A tryptophan on one helix is the most distinctive residue of this site on a thioesterase from Pseudomonadota. The site also takes in an acid-rich helical stretch and a loop near the N-terminus. The binder is an 82-residue minibinder. All structures and binding effects described here are predicted by computation, not measured.

Target: MTPFEGHDGTYSAPVTLADRKVPAEWIDYNGHMNVAYYIMAIDQALDQFLEDELGIGEAHAARVRQGPYALQSHVQFLGELLEGASFSVSVRLIDCDAKRMHVFLELHSDGSLAATCEQMLMNVDLETRRSTPYPDWAQSRMAVMLEAHSTLERPAQLGAAIGIRRKV

Starting binder: MPLEEARRELFRLLKEMGLDAGRIVEQVIDFKNGETLFVVYDVYDKDDRLIGVFVFKFVNGELAAIRYEDENVFRILYRKEN

The predicted pose of the binder on its target:
Amino acid sequence: MTPFEGHDGTYSAPVTLADRKVPAEWIDYNGHMNVAYYIMAIDQALDQFLEDELGIGEAHAARVRQGPYALQSHVQFLGELLEGASFSVSVRLIDCDAKRMHVFLELHSDGSLAATCEQMLMNVDLETRRSTPYPDWAQSRMAVMLEAHSTLERPAQLGAAIGIRRKV
Amino acid sequence: MPLEEARRELFRLLKEMGLDAGRIVEQVIDFKNGETLFVVYDVYDKDDRLIGVFVFKFVNGELAAIRYEDENVFRILYRKEN
Repeated sequence: MTPFEGHDGTYSAPVTLADRKVPAEWIDYNGHMNVAYYIMAIDQALDQFLEDELGIGEAHAARVRQGPYALQSHVQFLGELLEGASFSVSVRLIDCDAKRMHVFLELHSDGSLAATCEQMLMNVDLETRRSTPYPDWAQSRMAVMLEAHSTLERPAQLGAAIGIRRKV
Repeated sequence: MPLEEARRELFRLLKEMGLDAGRIVEQVIDFKNGETLFVVYDVYDKDDRLIGVFVFKFVNGELAAIRYEDENVFRILYRKEN
């Protein structure tokens, strides 16, 4: 074990989590990955990101009784995944303030974008159920991440509205 | 075994980082029936002021990450390669 590998500098843009494979249990009767498991895989990636990159995930919630509350979520399903397909999820920070994070996640498989999730998160005191600022150390890390991620080209799906597009 | 490993590594880290610890509070947090285990240390100095927090993350019994935070700093001290 090499405990001196620190991460107190900047971030990859975007932050990409390790590859996973689609298990048989996620396949529906149509032979494709069930949409609920896209959302579950994205949510798991978000939890891992909050814990591992910002320290405001599961351990933080248990220690100080603060956790994320999803205010809005918008998911687009853009490609099918089959059993055994490799996929990865990336996370980027779009914006933040003392109490909120605006994040955008992409699920990729075999070089193709298969899903996106745009989410607004609020930091909530789990005892009072009221919003509360993130710790100062977390806000400092978010600022570093935001700077690193501000260089990324805006995703086409960001801010997209649900609707039927009609041509004149 | 995760607890024994975490305690050994905490002591080593405190020495290497030059932290003069007084009281240490250990909290064990078990998620998903032992799939993910966190061992969290609140470390106080000899004047009982919080120095910082160490978080050890174990996945399926194997150490996956060590992180440290204090009032202004967050650092990843170890991350298992993917």

Each mutant is compared with the parent, the best design so far.

V to E at position 40 changes a binder strand residue that grazes target A59 and R63. The mutation is predicted to impair binding severely, and the parent stays. No reliable pose emerges. Although glutamate could pair with arginine, a charge may be costly to bury beside this acid-rich stretch.

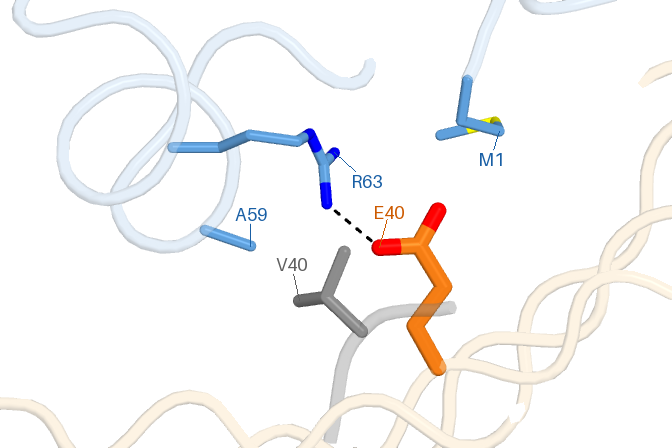
V to E at position 40 near target A59 and R63, with the old side chain gray, the new one orange and target residues blue. These views use one predicted model apiece and draw its polar contacts as dashes; the text follows the consensus of the predictions, so the two can differ.

L to F at position 13 comes with F to M at position 74. The helix leucine rests on target P3, and the strand phenylalanine on target E53, L54, G55, W137 and R141. Predicted binding is improved, making this the parent. F13 has no steady contact, while M74 keeps target L54, W137 and R141. Binder R67 gains a hydrogen bond to the target G55 backbone, and binder R75 meets target F4. Flexible methionine may fit this patch better, though neither mutation is tested alone.

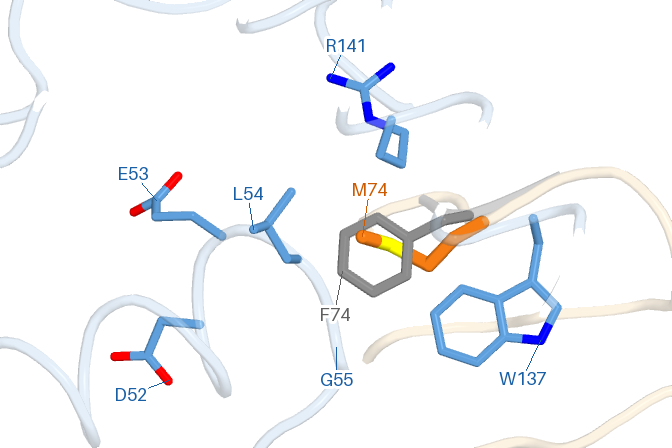
F to M at position 74, with target L54, W137 and R141.

E to H at position 69 and V to T at position 73 alter a strand residue lying against target W137 and a loop residue brushing it. The pair is predicted to be very harmful and is dropped. Without a dependable pose, the cause cannot be assigned.

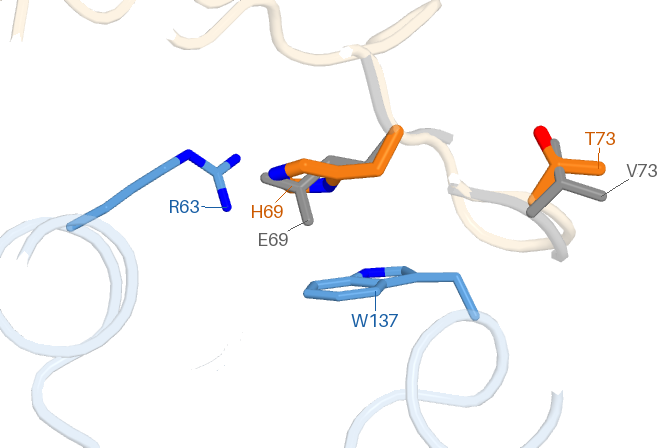
E to H at position 69 and V to T at position 73, overlaid on the parent's pose by target W137.

E to D at position 69 shortens that same neighbor of target W137, while L to T at position 77 replaces a strand residue with no steady contact. Predicted binding is sharply reduced, so the parent stands. The complex is uncertain. Aspartate may fall short of the ring, or the leucine may support the binder's fold.

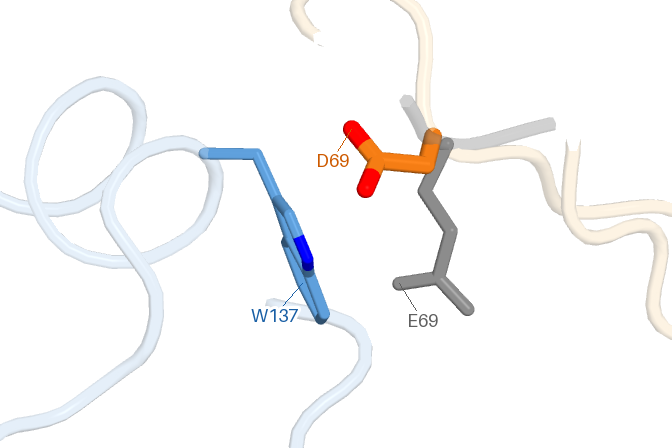
E to D at position 69, overlaid on the parent's pose by target W137.

R to D at position 75 and I to T at position 76 change adjacent strand residues, the first lying on target F4, the second skimming target H7 and D52. Together they are predicted to impair binding greatly and are not kept. No convincing pose forms, perhaps because the new acid is repelled by target E5 and D8.

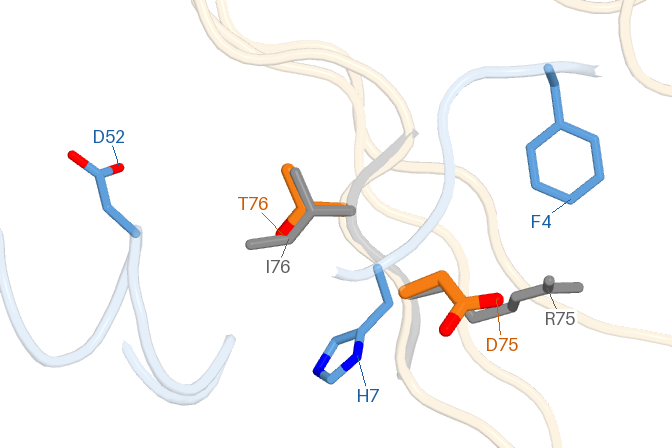
R to D at position 75 and I to T at position 76, overlaid on the parent's pose by target F4, H7 and D52.

E to Q at position 69 and V to R at position 73 revisit the residues against and beside target W137. This mutant is predicted to improve binding and becomes the parent. Q69 stays on the tryptophan, R73 forms a salt bridge with target D8, and binder R75 leaves target F4. Removing an acid and adding a base both plausibly suit this acidic surface.

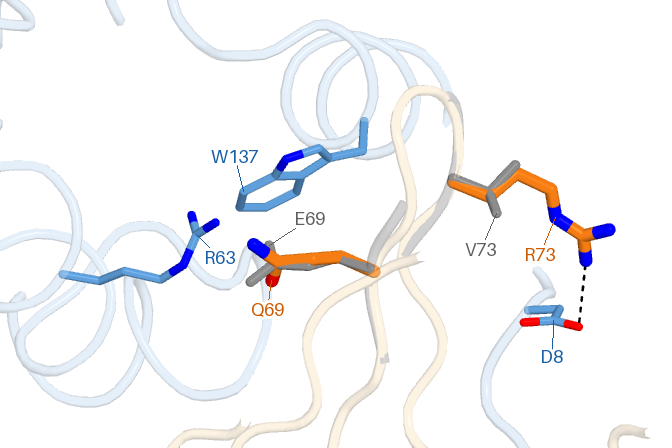
V to R at position 73 and E to Q at position 69, with target D8 and W137.

L to W at position 50 enlarges a loop residue that only just reaches target R63. The mutation is predicted to be harmful and is discarded. W50 finds no steady partner. Binder V40 now meets target R63, but binder R75 loses target D8, so the added bulk may shift the interface unfavorably.

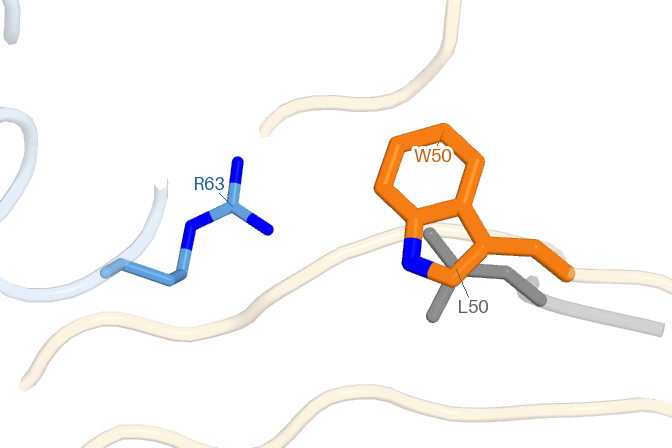
L to W at position 50, with target R63.

R to E at position 75 and L to I at position 77 replace residues now resting on target D8 and F4, respectively. Predicted binding is greatly reduced, and the parent remains. The binder cannot be placed with confidence. An acid at 75 again suggests repulsion, though the branched isoleucine may contribute.

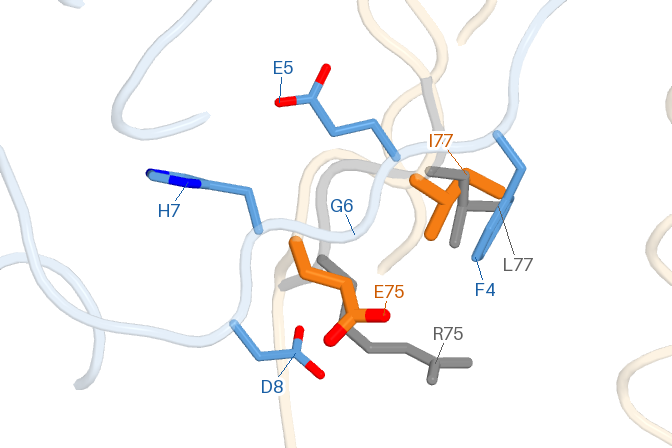
R to E at position 75 and L to I at position 77, overlaid on the parent's pose by target F4 and D8.

Q to Y at position 69 accompanies Y to N at position 78, changing strand residues that contact target W137 and T2, respectively. The combination is predicted to be very harmful and is set aside. No trustworthy pose results. Crowding at 69 and lost aromatic packing at 78 are both possible causes.

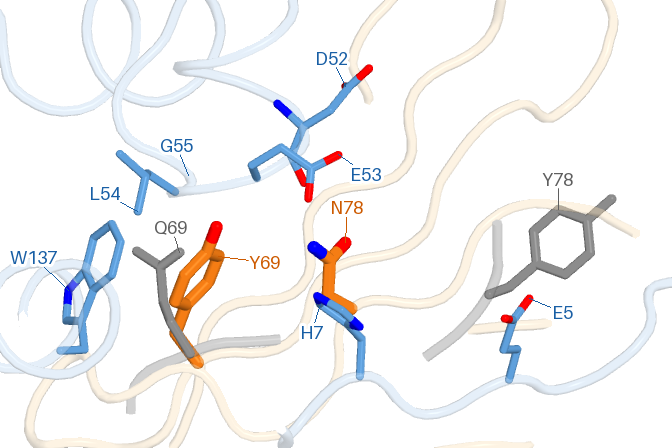
Q to Y at position 69 and Y to N at position 78, overlaid on the parent's pose by target H7, D52 and W137.

Q to H at position 69 and M to F at position 74 both affect contacts with target W137, and the methionine also touches target L54 and R141. They are predicted to impair binding severely, leaving the parent in place. The pose is unresolved. The starting design accommodates F74, so the trouble may be two rings competing for room.

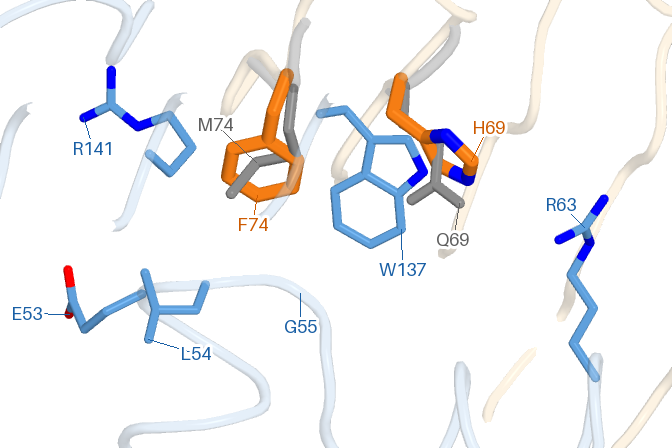
M to F at position 74 and Q to H at position 69, overlaid on the parent's pose by target L54, W137 and R141.

E to F at position 9 swaps a helix residue with no steady target contact in the parent. The mutation is predicted to be harmless, with no clear gain, and is not adopted. F9 finds no lasting partner either, which probably explains the indifference.

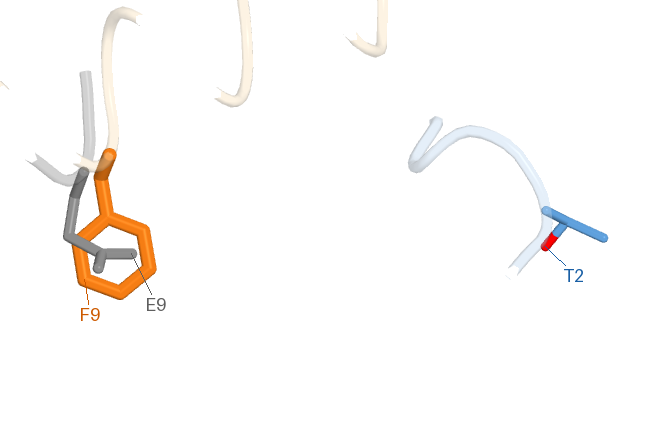
E to F at position 9, with target T2.

I to G at position 29 and L to F at position 77 change strand residues that sit on target A62 and F4, respectively. Predicted binding is much reduced, and the parent is retained. G29 hardly reaches A62, and F77 only brushes target T2 and F4. Binder R67 loses its hydrogen bond to target G55, while binder E71 leaves the like-charged target D136. Weaker nonpolar packing is a likely cause, and glycine may also loosen the sheet.

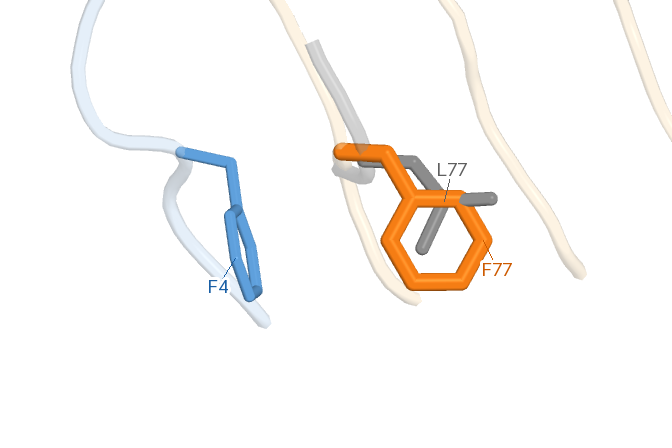
L to F at position 77 by target F4, with the old binder overlaid on the new pose.

F to K at position 31 replaces a strand residue lying against target E58. The mutation is predicted to be helpful and is carried forward. K31 lies against the same glutamate, where a positive charge probably makes a better neighbor than a nonpolar ring.

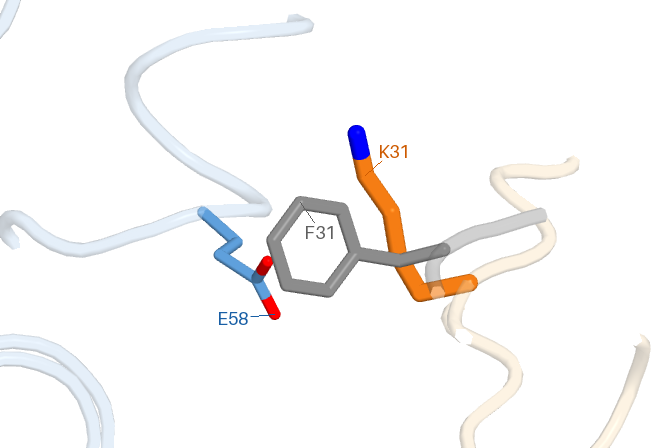
F to K at position 31, with target E58.

R to I at position 12 and K to M at position 57 remove a helix arginine grazing target M1 and a strand lysine salt-bridged to target D52. The pair is predicted to impair binding strongly, so the parent stays. I12 has no steady contact, M57 merely skims D52, and binder R67 shifts its hydrogen bond from the backbone of target G55 to that of E51. The missing salt bridge is the likeliest cause, though it is not isolated.

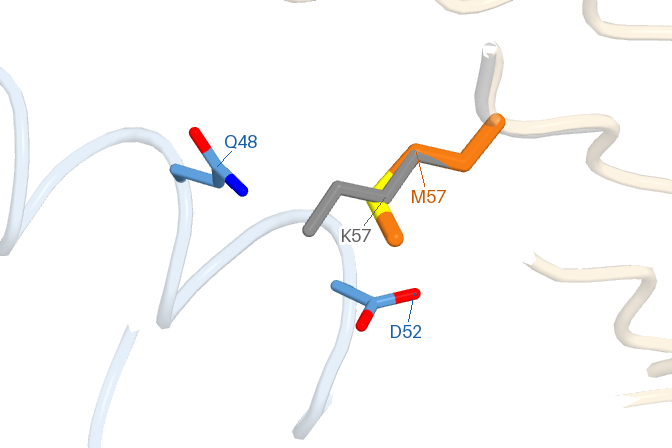
K to M at position 57 by target Q48 and D52, with the old binder overlaid on the new pose.

E to L at position 16 and Q to H at position 69 change a helix residue brushing target P3 and F4 and the glutamine on target W137. Predicted binding is improved, and this mutant becomes the parent. L16 makes a backbone-to-backbone hydrogen bond with F4, while H69 both packs against and hydrogen-bonds to W137. Either could supply the gain. The earlier losses with H69 therefore seem to depend on the accompanying mutations or the parent.

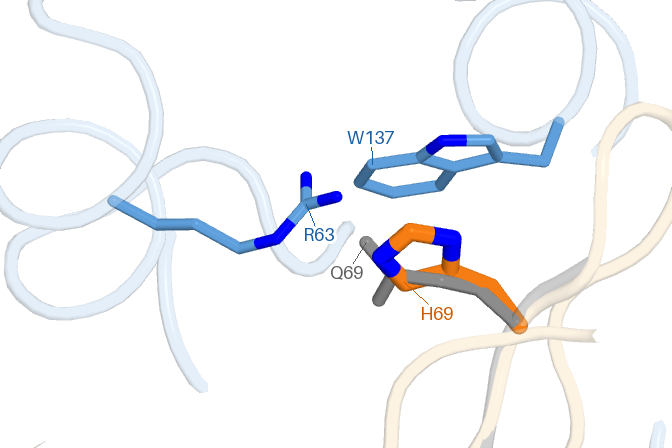
Q to H at position 69, with target R63 and W137.

F to L at position 38 and R to L at position 67 replace two strand residues. The phenylalanine covers target E51, E58 and A59, and the arginine forms a salt bridge with E51 and a hydrogen bond to the target G55 backbone. The pair is predicted to be very harmful and is dropped. No credible pose remains, presumably because leucine supplies neither the ring's breadth nor the arginine's polar bonds.

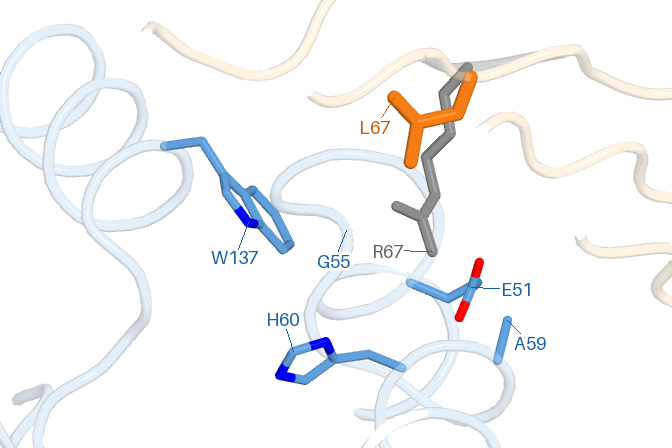
R to L at position 67, overlaid on the parent's pose by target E51 and G55.

The best design overall carries F13, L16, K31, H69, R73 and M74. Its predicted binding is greatly improved over the start, and its modelled interface is confident.

Final binder: MPLEEARRELFRFLKLMGLDAGRIVEQVIDKKNGETLFVVYDVYDKDDRLIGVFVFKFVNGELAAIRYHDENRMRILYRKEN

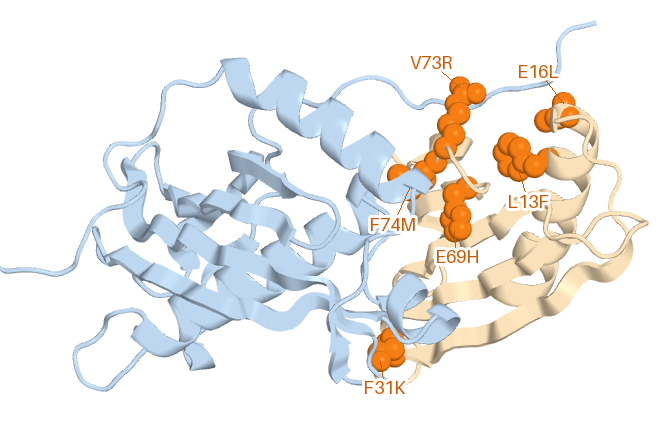
The whole final complex, with the target pale blue, the binder pale orange and side chains that differ from the start as orange spheres.

The predictions favor a binder that meets this target's acids with positive side chains. In the final model, binder K31 pairs with target E58, K57 with D52, R67 with E51, R73 with E5 and D8, and R79 with E53. Binder D42 answers target R63 with the opposite charge, and binder R75 lies along the target's N-terminal loop.

Around target W137, the predictions favor methionine at binder position 74 and, alongside L16, a hydrogen-bonding histidine at 69. Nonpolar binder residues carry much of the rest: F13, M17 and L77 on target F4, F38 over target A59, and I29 on target A62.

They disfavor glutamate at binder position 40 and tryptophan at 50. On evidence from paired mutations only, they also argue against acids at 75, replacing L77, combining H69 with F74, and stripping away I29, F38, K57 or R67.